The major cold shock protein poses a mixed chemical problem: exposed aromatic side chains sit beside acidic and basic residues, so a binder has to cover a greasy surface while accommodating the charges around it. Here the binder is an antibody Fv. Every structure and binding outcome below comes from prediction, not experiment.

Target sequence: MVQGTVKWFNAEKGFGFIAQENGPDVFAHFSEIQSNSFKSLEEGQKVTFEVEQGQRGLQATNITKIG

Starting design: VH: QVQLQESGPGLVKPSETLSLTCTVSGGSVSNERSLHGWIRQPPGKGLEWIGSIFSNRYTFYNPSLKSRVTISVDTSKNQFSLKMNSMTAADTAVYYCAREDNEPAPGVGTTESLGFNYWGQGTLVTVSS VL: QSALTQPPSVSGAPGQRVAISCTGSSADGAKWGAVHWYQQLPRTAPKLLIYGNSKRASGVPDRFSGSQSGTSASLVITGLQPEDEADYFCQSTDIILTADVFGTGTKVTVL

Structure prediction before any mutation:
């Protein structure tokens, strides 16, 4: 479980990137957002997540908004 | 002004690997919001997206082509490239490189795609014995 | 798999209105992003006309307009000009698969 800040998110493509405090940026797909409502993120949003090494690169799972 | 230029061979033998490079000028391939991609068009037919890459090397592929395609980026040369294995006559097409910019949407905290807003001139690749 | 279907051709006389549909398949559970439109003049690369369903790219005349409703989008050309004779493609993203998809293409003929 790590914390990061959303760099950007495009709701019309369903993805964006999260900046980690220590580490490379990670891919964020809308399907990993843990929410009972609209699955989107905004630039500057604080989040917690897990990091996985995927075939395409680092990706976030179990993304939860905080703050 | 961002400009894109394809380079590579125009003739490939069946079963061999196509290798194309796109050179970006007037802008940077390292723009972290930009996707750089490859799109092809067989003669007299429509456009087919092959795949796209971010400068951090996160890559997206057309599921129907994924098994034989590799897209890469070389930020020191301001270039991105396409390799496509096992070429057949059905792969004869004009190959375009293109760039899709993403920008912050006004008044909201999300970004929007501008579509493929920059295109190369295209290069014809013929697969023939 | 995911597809965006367009009519193969439409035609109109100079000054008339033509419309091109772009319909996304709902089979396979596809979820579509914004629709973009491209013009391809003979023997040239495609050129962006409309992005984000309805926004005109820089330098595109206001006689070109786009709209979207449900799984369908439309490009409308009013005041049709001879130079509008070209192929037109829609494009969107299947956001489940994270894959870009171009429409089947429409040839516009100016009579």
């Amino acid at each position: 479980m790590v914390q990061g800040t959303v760099k950007w998110f495009n709701a019309e493509k369903g993805f964006g990137f999260i900046a980690q405090e220590n580490g490379p940026d990670v891919f964020a797909h809308f399907s990993e957002i843990q929410s009972n409502s609209f699955k989107s993120l905004e630039e500057g949003q604080k989040v917690t997540f897990e990091v996985e090494q995927g075939q395409r690169g680092l990706q976030a799972t179990n993304i939860t908004k905080i703050g | 002004q961002v400009q894109l230029q394809e380079s590579g061979p125009g003739l490939v033998k069946p079963s061999e690997t196509l290798s194309l490079t796109c050179t970006v000028s007037g802008g940077s391939v390292s723009n972290e919001r930009s996707l750089h991609g490859w799109i092809r068009q067989p003669p007299g037919k429509g456009l087919e997206w092959i795949g796209s890459i971010f400068s951090n090397r996160y890559t997206f592929y057309n599921p129907s082509l994924k098994s034989r395609v590799t897209i890469s980026v070389d930020t020191s040369k301001n270039q991105f490239s396409l390799k496509m294995n096992s070429m057949t006559a059905a792969d004869t097409a004009v190959y375009y490189c293109a760039r899709e910019d993403n920008e912050p949407a006004p008044g909201v905290g999300t970004t929007e795609s501008l579509g493929f807003n920059y295109w190369g001139q295209g290069t014809l690749v013929t697969v023939s014995s | 798999q995911s597809a965006l279907t367009q009519p193969p051709s439409v035609s109109g006389a100079p000054g008339q209105r033509v419309a091109i549909s772009c319909t996304g398949s709902s089979a396979d559970g596809a979820k579509w992003g914004a629709v973009h439109w491209y013009q391809q003049l003979p023997r040239t690369a495609p050129k962006l006309l409309i992005y984000g369903n309805s926004k005109r790219a820089s330098g595109v005349p206001d006689r070109f307009s786009g709209s979207q409703s449900g799984t369908s989008a439309s490009l409308v050309i009013t005041g049709l000009q001879p130079e509008d004779e070209a192929d037109y493609f829609c494009q969107s993203t299947d956001i489940i698969l994270t894959a870009d998809v171009f429409g089947t293409g429409t040839k516009v003929t100016v009579l």

Binder residues are marked HC (heavy chain) or LC (light chain), and unmarked residues belong to the target. Numbering runs sequentially along each chain.

## Variant 1: HC unchanged, LC 33 and 95

LC G33→D replaces a glycine that grazes E12, and LC I95→L reshapes a side chain lying against K13, G14 and F30. Predicted association is disfavored relative to the running best, the starting design.

LC D33 meets E12 and K13, but LC L95 loses G14 and F30, and LC I96 also leaves F30. Uncovering that ring may be costly, as may placing an acid beside E12.

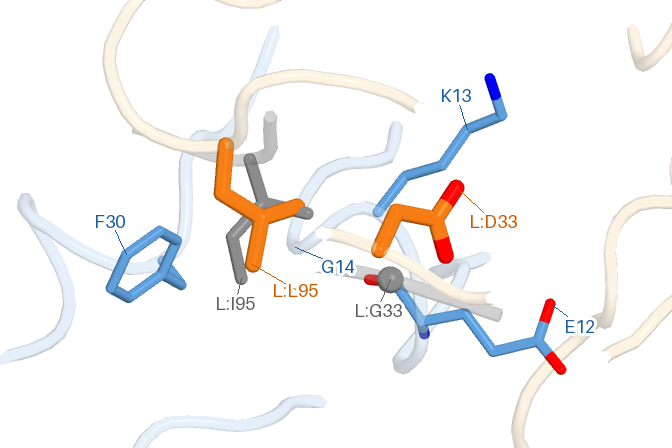
LC I95→L and LC G33→D, with old side chains gray, new ones orange, and target E12, K13, G14 and F30 blue. Throughout, dashed lines are the polar contacts of just the one model drawn; the text counts only contacts that most of the models share.

## Variant 2: HC 102 and 109

In CDR-H3, HC N102→K replaces a hydrogen-bond partner of N10, and HC G109→H replaces a glycine bonded backbone to backbone with E43. Predicted affinity falls sharply.

Neither new residue keeps a steady contact, and HC T111 loses its backbone bond to F9. The larger side chains may displace the loop.

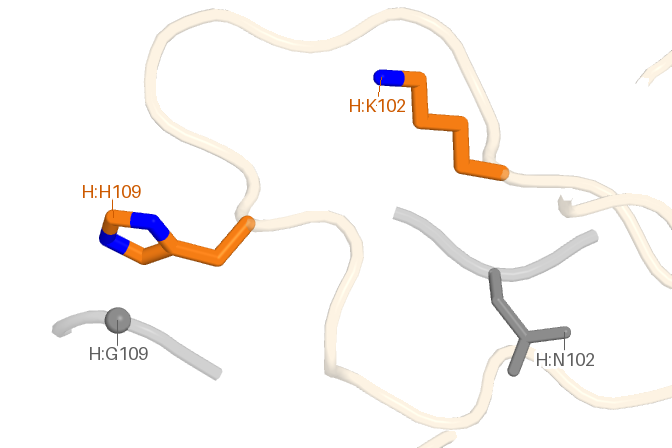
HC G109→H and HC N102→K, with the old binder overlaid on the new pose.

## Variant 3: HC 58 and 111

HC Y58→F removes a hydroxyl from a ring touching F17, F27, R56 and G57. HC T111→V alters a residue that rests on W8 and bonds to the F9 backbone. Computed binding is tighter, and this becomes the running best.

Those contacts survive, while HC F58 adds L58, HC V111 adds N10 and HC F60 reaches R56. Better packing plausibly outweighs a lost salt bridge between HC R33 and E43, though neither mutation can be credited alone.

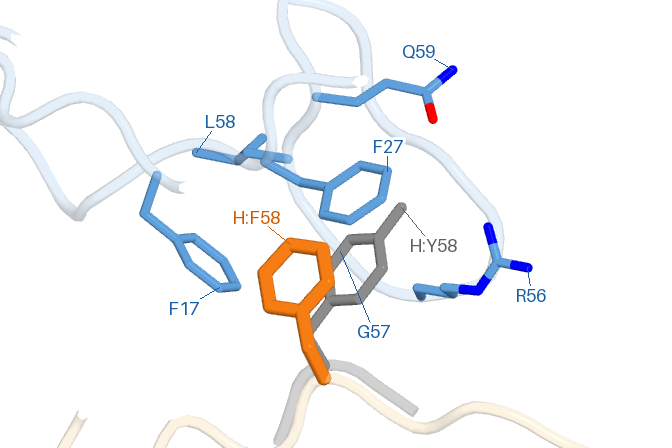
HC Y58→F beside F17, F27, R56, G57, L58 and Q59.

## Variant 4: HC 109 and 113

HC G109→D changes the glycine bonded to E43, and HC S113→E lengthens a residue brushing N10, E12 and K13. Predicted binding moves steeply downward.

HC D109 has no steady contact, HC E113 only skims E12, and the backbone bond to F9 disappears again. Both replacements of HC G109 accompany this loss, suggesting that the loop depends on glycine's small size or flexibility.

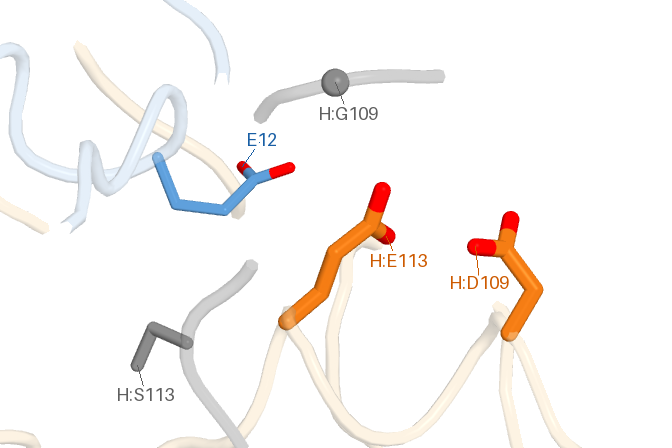
HC S113→E and HC G109→D with E12, the old binder overlaid on the new pose.

## Variant 5: HC 60 and LC 93

HC F60→D replaces a ring touching F15, F27 and R56, while LC T93→N changes a hydrogen-bond partner of K13. Modelled association is strongly disfavored relative to the running best.

HC D60 forms a salt bridge with R56, and LC N93 bonds to the K13 backbone. These polar contacts probably cannot repay the loss of packing against two aromatic rings.

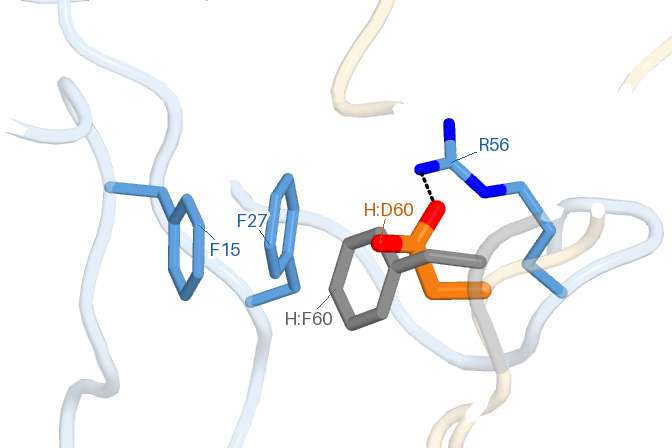
HC F60→D beside F15, F27 and R56.

## Variant 6: LC 95

LC I95→W enlarges a CDR-L3 residue that contacts K13 and F30. Predicted affinity decreases.

The tryptophan keeps both, adds A11, E12 and G14, and bonds to the E12 backbone. These gains do not explain the decline, and they show that more contact need not mean a better fit.

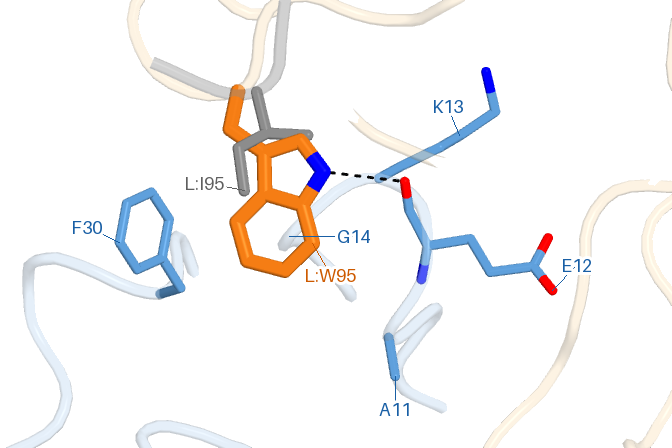
LC I95→W beside A11, E12, K13, G14 and F30.

## Variant 7: HC 32 and 58

HC E32→D shortens the acid paired with K7, and HC F58→L replaces the ring spanning F17, F27, R56, G57 and L58. Computed binding is weaker.

The salt bridge persists, but HC L58 misses G57 and L58. Leucine is hydrophobic, yet apparently lacks the reach of a flat ring.

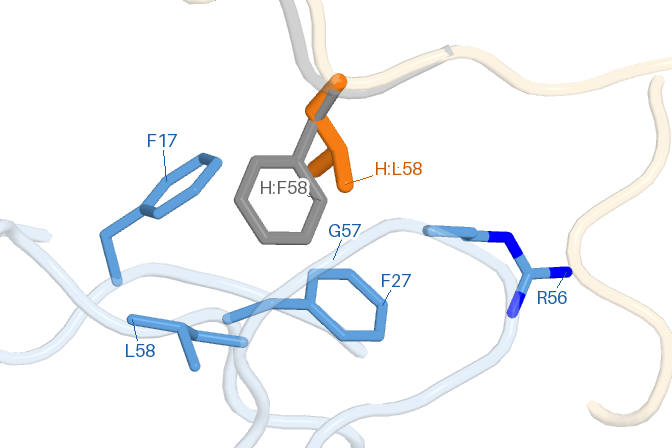
HC F58→L beside F17, F27, R56, G57 and L58.

## Variant 8: HC 58 and LC 96

HC F58→A cuts that same ring to a methyl group, and LC I96→L alters a residue resting on F30. Predicted binding heads sharply downward.

LC L96 still touches F30, whereas HC A58 retains only F17. The space left over the aromatic patch is the likelier cause.

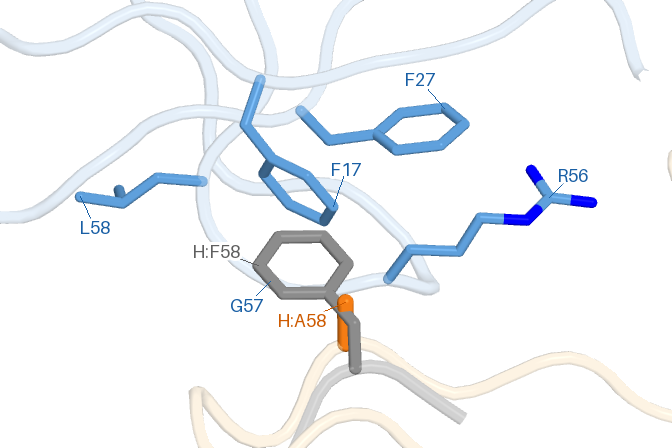
HC F58→A with F17, F27, R56, G57 and L58.

## Variant 9: LC 34

LC A34→P changes a CDR-L1 residue lying against E12. Predicted association is favored over the running best, so the proline is carried forward.

It still contacts E12. Elsewhere, HC E32 and HC T59 gain backbone hydrogen bonds to W8 and R56 respectively, and HC T110 meets A11. K13 loses its bonds to LC T93 and LC D100, and HC F60 leaves R56. Proline restricts the backbone, which may settle the Fv into a better position.

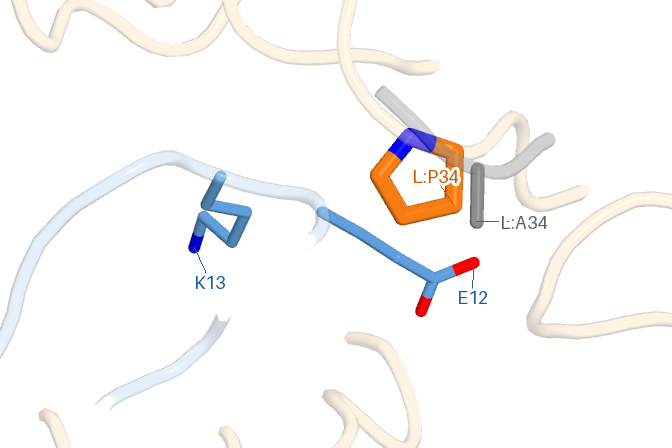
LC A34→P beside E12 and K13.

## Variant 10: HC 59 and 113

HC T59→Q changes the residue now bonded to the R56 backbone, and HC S113→E replaces a serine lightly touching N10 and K13. Expected affinity decreases.

The backbone bond holds, and HC E113 forms a salt bridge with K13. However, HC E32 and HC R33 lose contacts with W8, and HC N102 loses its bond to N10, which may outweigh the new charge pair.

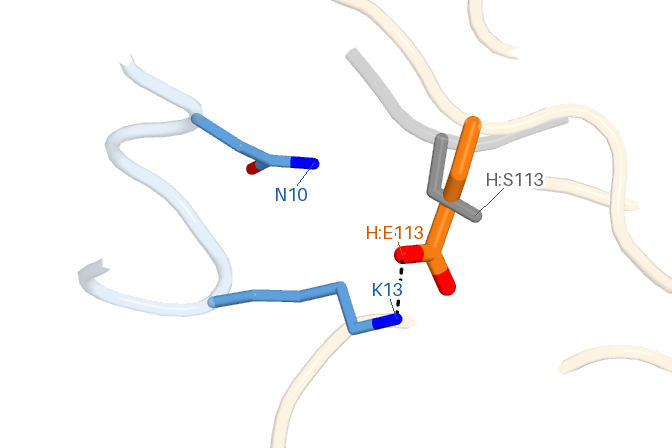
HC S113→E beside N10 and K13.

## Variant 11: HC 59 and 102

HC T59→Y puts a ring on the backbone partner of R56, and HC N102→S shortens the residue bonded to N10. Binding is computed to weaken.

HC Y59 keeps its bond, but HC S102 loses contact. HC F54 leaves F15 and HC N56 leaves F17, losses that new contacts with D25 and V26 apparently do not offset.

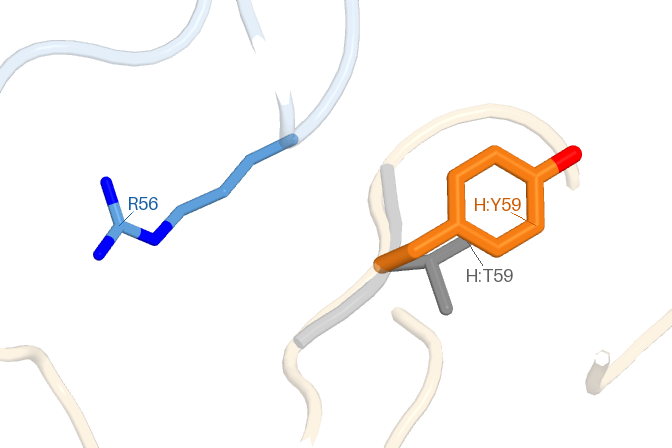
HC T59→Y beside R56.

## Variant 12: HC 58 and LC 98

HC F58→Y restores the hydroxyl on the ring against F17 and F27, and LC T98→L replaces a threonine touching F15. Predicted binding moves upward, and both mutations enter the running best.

HC Y58 trades its L58 contact for a hydrogen bond to Q59. LC L98 reaches F27, H29 and R56, while R56 also gains packing from HC F60 and a backbone bond from LC L97. This broader coverage may explain the gain. Since each swap between tyrosine and phenylalanine comes with another mutation, neither ring is shown to be superior.

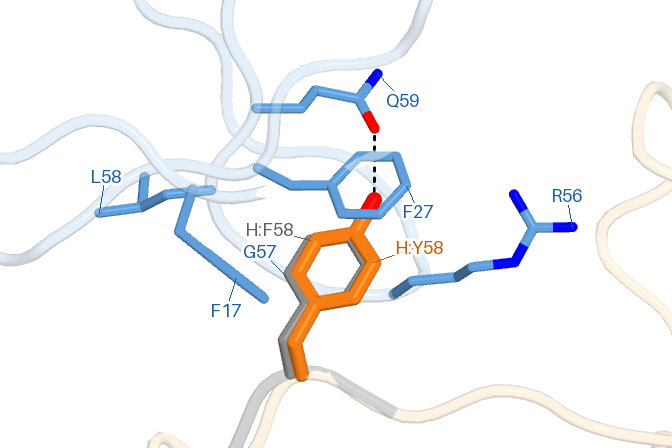
HC F58→Y beside F17, F27, R56, G57, L58 and Q59.

## Variant 13: HC 35 and 110

HC L35→A trims a residue grazing K13, and HC T110→N replaces one resting on A11. Modelled association is less favorable than for the running best.

HC A35 has no steady contact, HC N110 shifts to F9, and HC Y58 loses its bond to Q59. Either mutation may disturb how the loops sit.

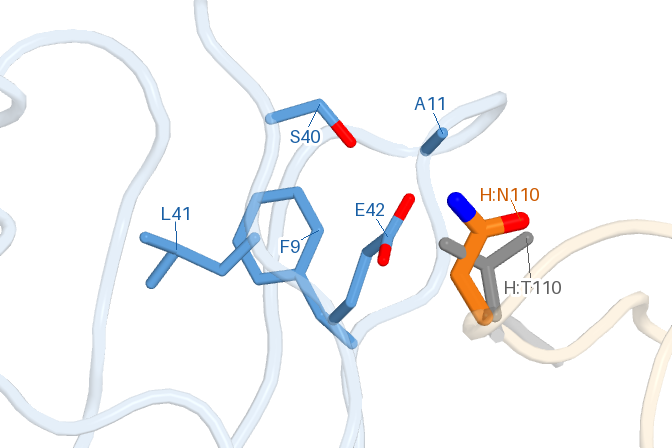
HC T110→N with F9, A11, S40, L41 and E42.

## Variant 14: HC 54 and 58

HC F54→Y adds a hydroxyl to the ring against W8, F15 and F17. HC Y58→H shrinks the ring that covers F17 and F27 and bonds to Q59. Predicted affinity drops.

Both keep their packing partners, with HC H58 bonding to the L58 backbone instead. The contacts offer little explanation, though burying more polar rings may carry a cost.

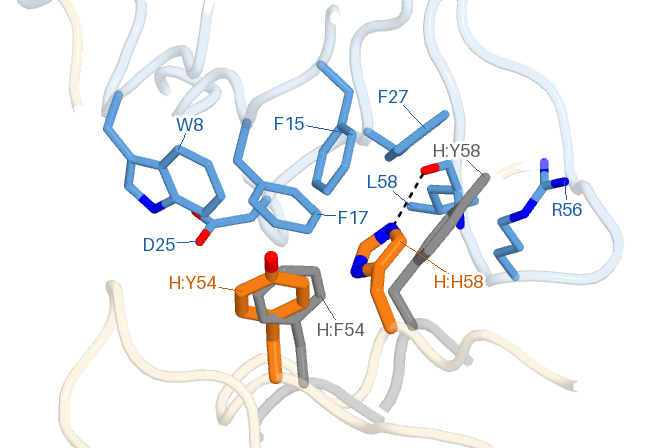
HC Y58→H and HC F54→Y with W8, F15, F17, D25, F27, R56 and L58.

## Variant 15: HC 113 and LC 33

HC S113→E replaces the serine skimming N10 and K13, and LC G33→R replaces the glycine grazing E12. Computed binding is much weaker.

HC E113 bonds to N10 and pairs with K13, while LC R33 lies against E12. These contacts do not account for the loss; stripping water from charges or straining CDR-L1 might.

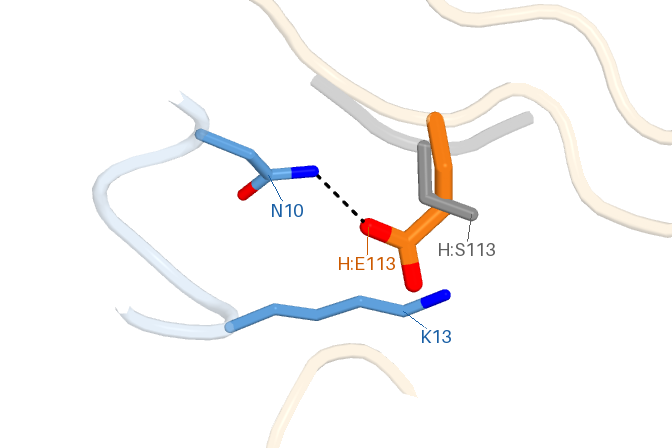
HC S113→E beside N10 and K13.

## What the predictions favor

The overall best is variant 12, predicted to bind far better than the start. It carries HC T111→V, LC A34→P and LC T98→L, with HC 58 back at tyrosine.

Final design: VH: QVQLQESGPGLVKPSETLSLTCTVSGGSVSNERSLHGWIRQPPGKGLEWIGSIFSNRYTFYNPSLKSRVTISVDTSKNQFSLKMNSMTAADTAVYYCAREDNEPAPGVGTVESLGFNYWGQGTLVTVSS VL: QSALTQPPSVSGAPGQRVAISCTGSSADGAKWGPVHWYQQLPRTAPKLLIYGNSKRASGVPDRFSGSQSGTSASLVITGLQPEDEADYFCQSTDIILLADVFGTGTKVTVL

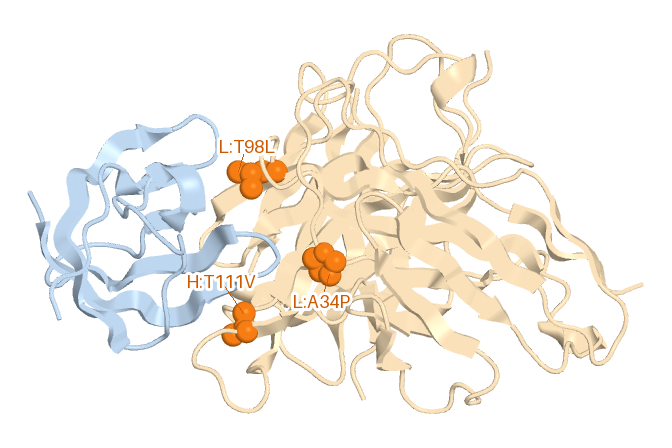
The final complex, with target pale blue, binder pale orange and side chains that differ from the start as orange spheres.

The predictions favor hydrophobic cover for the target's aromatic face: phenylalanine at HC 54 and HC 60, tyrosine or phenylalanine at HC 58, valine at HC 111 against W8, leucine at LC 98 against F27, and isoleucines at LC 95 and LC 96 against F30. Around this core they favor proline at LC 34, asparagine at HC 102 for N10, and glycine at HC 109, where CDR-H3 meets the target's backbone. Acids at HC 32 and HC 100 pair with K7 and K13.

Most mutations come in pairs, so individual preferences remain inferences. With that caution, the predictions argue against shrinking the central rings, enlarging LC 95 to tryptophan, replacing the glycines at HC 109 and LC 33, or adding acids at HC 60 and HC 113, even where a new salt bridge forms.